# Minibinder variants against a MerR family regulator

The target is a MerR family transcriptional regulator from Pseudomonadota.

Target sequence: MKINQLSKLTNVLSKTIRYYEDVGLLPKASRNSNGYREYRSSDVDNLIFIRRCRELQIPLEKIKILIQVQTDTSSSCSEVDLLIKQQLENVRETINELSLLEKTLHTLAKSCSNDIVGECEILKNLKQ

Starting binder: SAAAEAYAILQIEDEELMAFEALDFAESLFPASDTGDDNDDEGYEAYKNLIESLIAIWRELKQ

Predicted structure:
């Protein structure tokens, strides 16, 4: 399939697909007799996998390792499972910290009701 | 203190996330309607240069 068809099937920009080839996340596409890039169904699967990894905030360098592990039959699924568990824990910690920040901002927003700066409760709460 | 906790939250380890953030930014500049011409090498080079420039800048700032 051509790059625009692959882009449409996966919702990945054609420029992003080309970038992935340049950095080694995808194998470089072969060219057809007309000189266009030609992609396979395995490229669809790889792009979906990369997108899932990015949604889990796995860095691109680690995604490259995970793809190489999938193509190496000697690698174990436990290494992939460990990486996913580590990323899940990092995401959980970030969510907890953002929840604390949300509560602080919510309190500050409720404390200031169009008062002048010298009497603003937001400034009082920040100074405590 | 709350200020110290907010600062710690914002200090994410940048090197592992730099390419991720640069790529997200570059993608945000191009709408989903960008079908991509296989022969648009000029547009692709601008896209690649943007991503790599952001990564290089962030790497320099981290040092």

All structures here, and each call on whether an edit strengthens, weakens or maintains binding, come from computation rather than measurement.

## Trial 1: Y47D

Y47D, in binder helix 3, is a large predicted loss. The tyrosine rests against target K15 and T16 and hydrogen-bonds to T16, whereas the aspartate variant cannot be placed reliably. A short, charged side chain probably cannot replace the ring's broad surface. The starting binder remains the parent sequence.

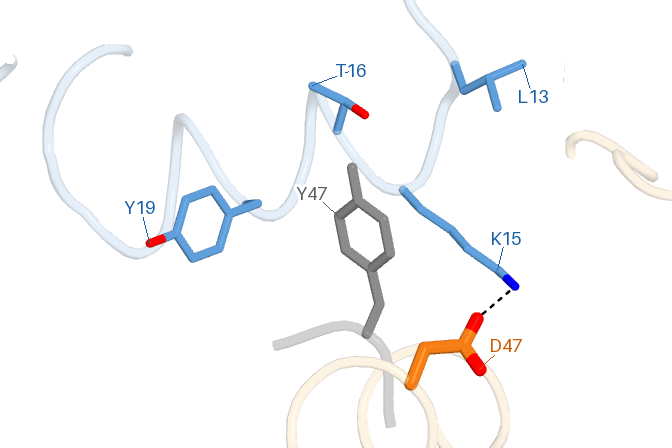
Y47D, with the old side chain in gray, the new one in orange, and target L13, K15, T16 and Y19 in blue. Each close-up shows one of several predicted models, with close polar atoms joined by dashes; the text follows the consensus of the predictions, so the two can differ.

## Trial 2: G36D

G36D, in the binder loop between helices 2 and 3, leaves predicted affinity about level. Glycine grazes target I3, N4 and S14, and aspartate is similarly peripheral beside I3, N4 and Y36. Binder D34 loses its salt bridge to target K15 at no evident net cost. The edit is not kept.

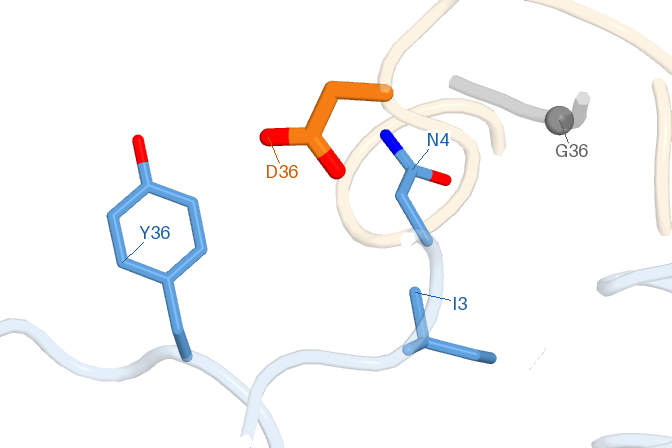
G36D near target I3, N4 and Y36, with the old binder laid onto the new pose.

## Trial 3: F30W

F30W, in binder helix 2, is predicted to be tolerated. Both rings lie against target K15, and the larger indole finds no additional partner, which may be why it adds nothing. The parent sequence keeps F30.

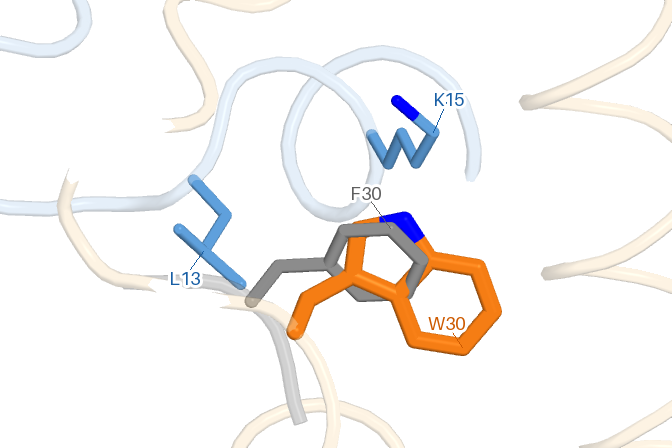
F30W beside target L13 and K15, with the old binder superimposed on the new pose.

## Trial 4: E27D

With E27D in helix 2, predicted affinity decreases. Either acid contacts target L13, hydrogen-bonds to T16 and pairs with R54, and binder L23 even gains contact with target Y19. The contacts do not explain the loss, though the shorter aspartate may reach its partners with poorer geometry. E27 stays.

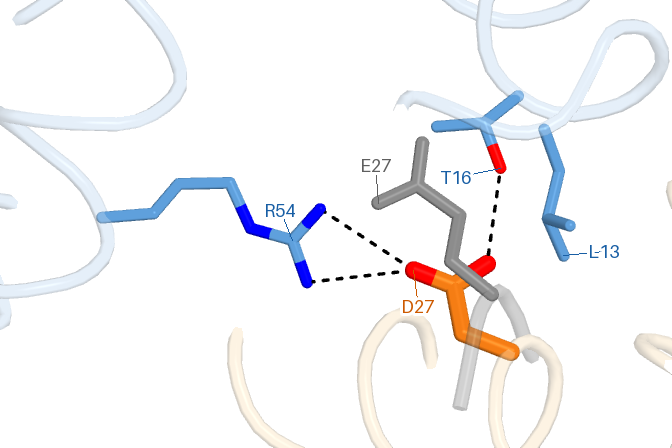
E27D among target L13, T16 and R54, with the old binder laid onto the new pose.

## Trial 5: Y47R

Y47R is a far poorer predicted binder than the parent sequence. The tyrosine's contacts with target K15 and T16 give way to an uncertain binding arrangement. Arginine offers length but no aromatic ring, and its positive charge is probably unwelcome beside that lysine. The edit is dropped.

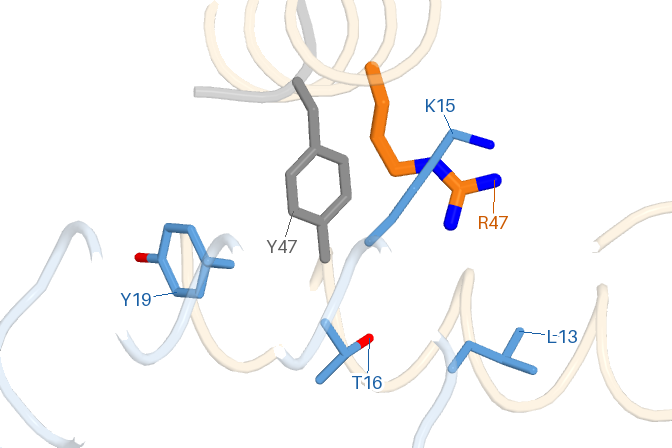
Y47R with target L13, K15, T16 and Y19.

## Trial 6: E5M

E5M makes no appreciable difference to predicted affinity. At this helix 1 position, neither glutamate nor methionine keeps up any contact with the target, so trading charge for hydrophobicity plausibly goes unnoticed at the interface. The parent sequence is unchanged.

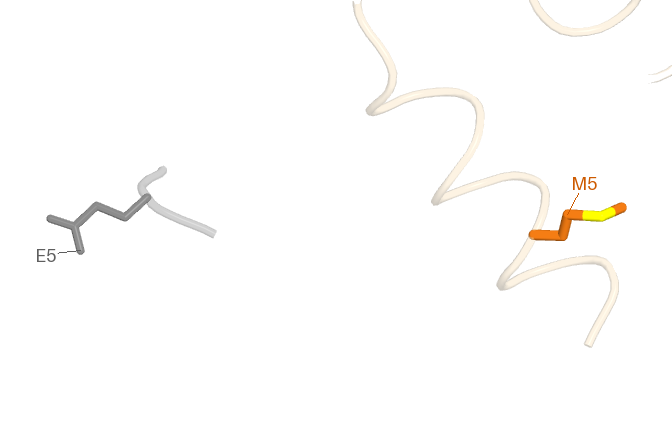
E5M, with the old binder laid onto the new pose and no target residue close enough to draw.

## Trial 7: Y47F

Y47F is a predicted gain. Phenylalanine keeps the ring against target K15 and T16 while giving up the hydrogen bond to T16. A hydroxyl must shed water to enter an interface, and this one's bond may not repay that cost. The ring appears to be the useful part, and F47 enters the parent sequence.

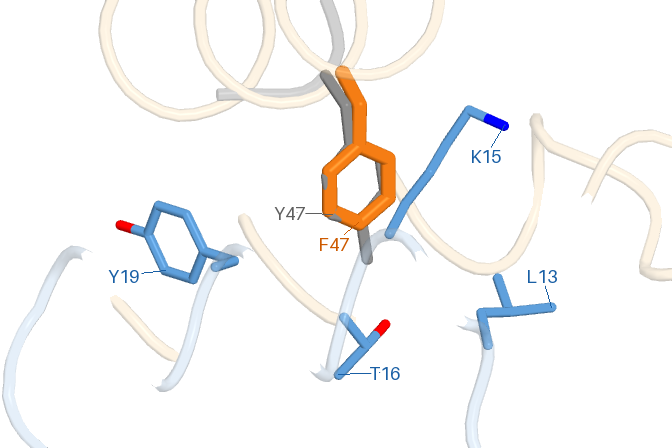
Y47F beside target L13, K15, T16 and Y19.

## Trial 8: D40S

The loop edit D40S is predicted to be severely damaging. Aspartate forms a salt bridge with target K15, and with serine the modelled complex becomes unreliable. Serine is polar but neutral and shorter, suggesting that this site needs a negative charge within reach of the lysine. D40 is retained.

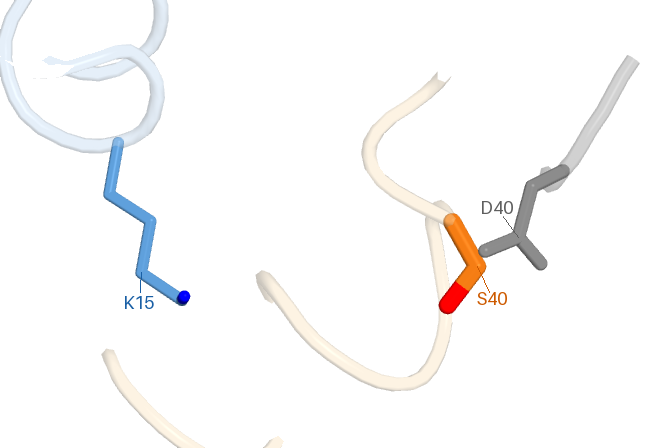
D40S next to target K15.

## Trial 9: L17K

L17K, in helix 2, gives a better predicted binder. Leucine only brushes target Q57 and P59, and lysine has no lasting target partner. The new contacts arise elsewhere: binder E16 forms a salt bridge with target K62, binder L23 meets target L60, and binder F47 reaches target Y19. Lysine may suit this marginal position better and let the helices settle slightly differently. K17 is carried forward.

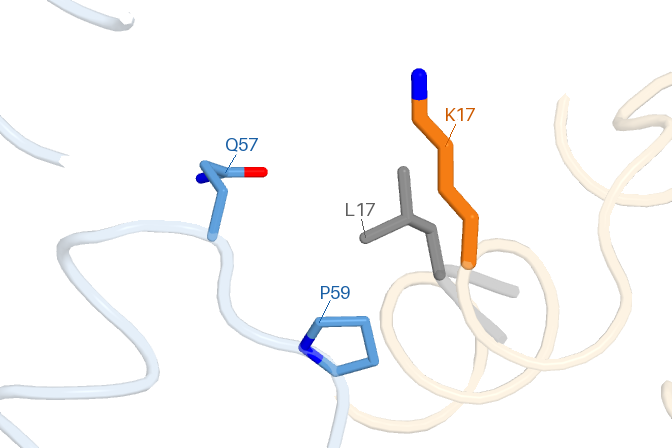
L17K with target Q57 and P59.

## Trial 10: F30Q

Predicted affinity decreases sharply with F30Q. Phenylalanine leans on target K15, while the glutamine variant has no dependable placement. Since tryptophan is tolerated here, the likely requirement is a broad, nonpolar face against the lysine's carbon chain, which a flexible amide lacks. The edit is discarded.

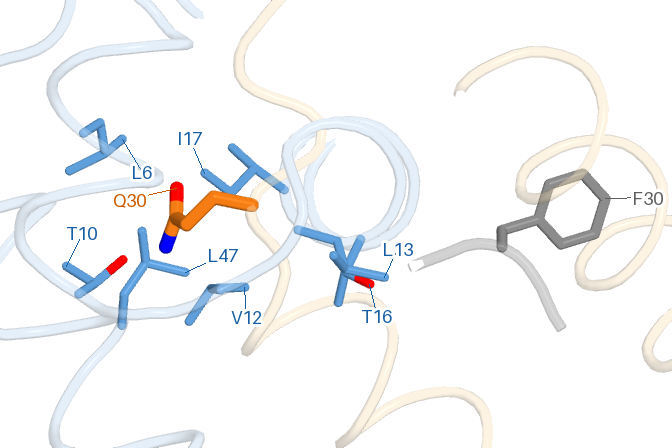
F30Q laid onto the earlier design's pose, with target L6, T10, V12, L13, T16, I17 and L47.

## Trial 11: Y44G

Y44G, in helix 3, brings a large predicted loss. Tyrosine nestles among target K15, R18, Y19 and D22, hydrogen-bonding to D22 and to the backbone of R18 and Y19. With glycine, no convincing complex emerges. Removing the side chain presumably empties this site and may also loosen the helix. Y44 stays.

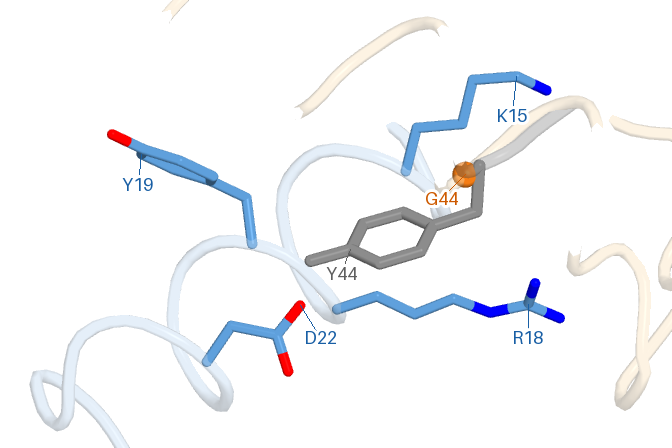
Y44G among target K15, R18, Y19 and D22.

## Trial 12: D24L

D24L, in helix 2, is predicted to be neutral. The aspartate's salt bridge to target R54 is replaced by a glancing contact from leucine. That bridge seems dispensable, perhaps because binder E27 also pairs with the same arginine. The parent sequence retains D24.

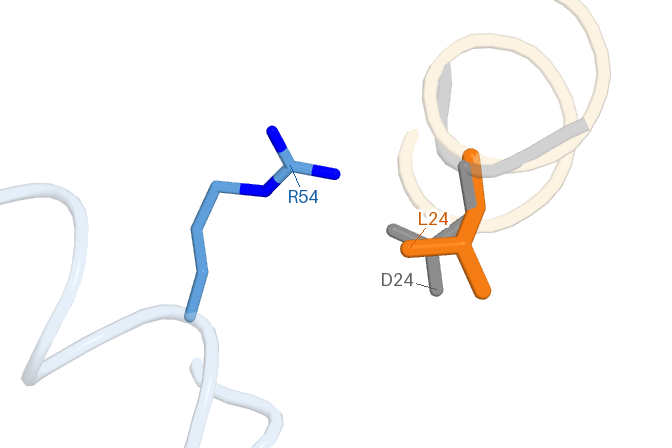
D24L beside target R54.

## Trial 13: P31A

With P31A in helix 2, predicted affinity increases. Both residues only skim target L13, but binder D34 gains a hydrogen bond to the backbone of target K15. Proline restricts the backbone and lacks an amide hydrogen, so alanine may let the helix end and the following loop fit more comfortably. A31 joins the parent sequence.

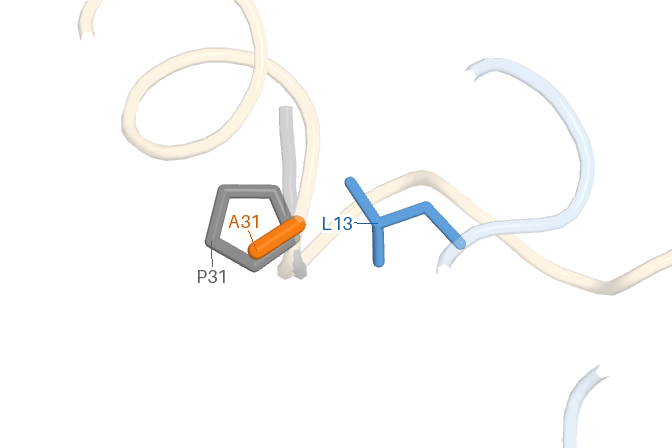
P31A near target L13.

## Trial 14: Y44W

Y44W yields a poorer predicted binder. Tryptophan still contacts target R18, Y19 and D22, but loses K15 and the tyrosine's hydrogen bonds. Binder D38 and K48 lose their packing against target I3 and Y19, respectively, and binder E52 comes close to the like-charged target D22. The bulkier ring, lacking the hydroxyl, probably shifts the local fit. The edit is not kept.

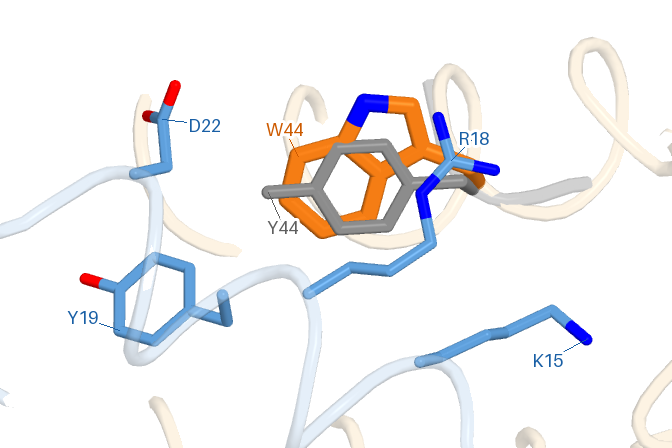
Y44W with target K15, R18, Y19 and D22.

## Trial 15: F47I

F47I is predicted to be damaging. Phenylalanine spans target K15, T16 and Y19, whereas isoleucine reaches only K15. Hydrophobicity alone appears insufficient, as the branched side chain covers less of this patch than a flat ring. F47 remains.

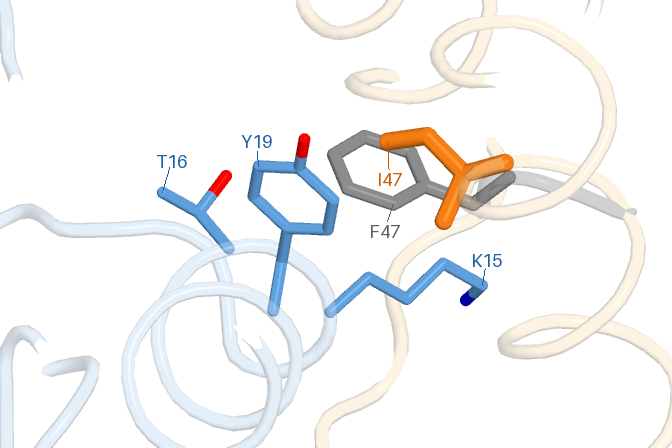
F47I beside target K15, T16 and Y19.

## Trial 16: A2P

Predicted affinity holds steady with A2P. Neither residue consistently touches the target, and proline is generally accommodated at the very start of a helix, as here in helix 1. The edit is not carried forward.

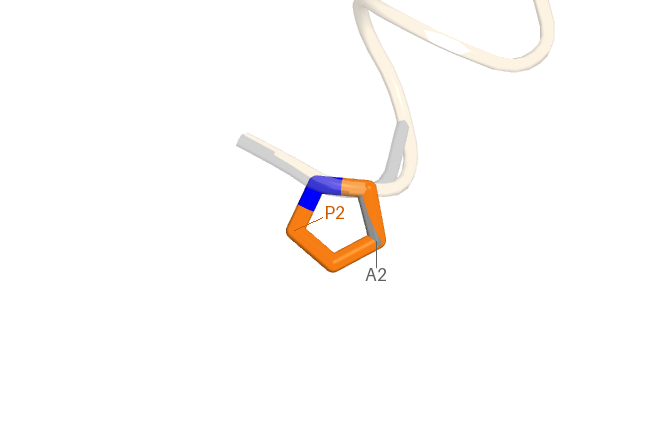
A2P, with no target residue near enough to draw.

## The resulting design

The best design combines L17K, P31A and Y47F, and is a far better predicted binder than the start, with a confidently modelled interface.

Final sequence: SAAAEAYAILQIEDEEKMAFEALDFAESLFAASDTGDDNDDEGYEAFKNLIESLIAIWRELKQ

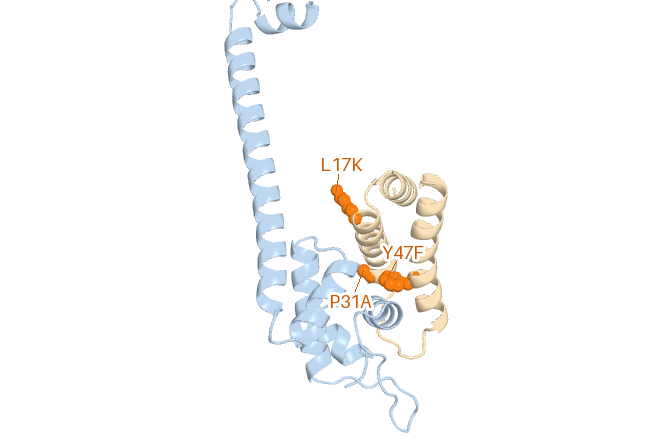
The whole final complex, with the target pale blue, the binder pale orange and the side chains changed by L17K, P31A and Y47F as orange spheres.

## What this target wants from a binder

The predictions favor aromatic rings around target K15 and Y19. Binder position 44 does best with tyrosine, which supplies both packing and hydrogen bonds. Position 47 does best with phenylalanine, and position 30 accepts phenylalanine or tryptophan.

They also favor acids facing the target's basic residues, notably binder D40 at target K15 and the longer glutamate at position 27 reaching target T16 and R54. In the final model, binder D34, D38, D41 and E16 add salt bridges to target K15, R31/R37, R18 and K62, respectively, and binder K48 pairs with target D22. Binder F20, L23 and I51 supply further packing. None of these supporting positions is tested by an edit.

At the margins, the predictions prefer lysine to leucine at binder position 17 and alanine to proline at 31, while the edits tried at 2, 5, 24 and 36 matter little. They argue against a charged residue or isoleucine at 47, glycine or tryptophan at 44, glutamine at 30, a shortened acid at 27, and serine in place of the charge at 40.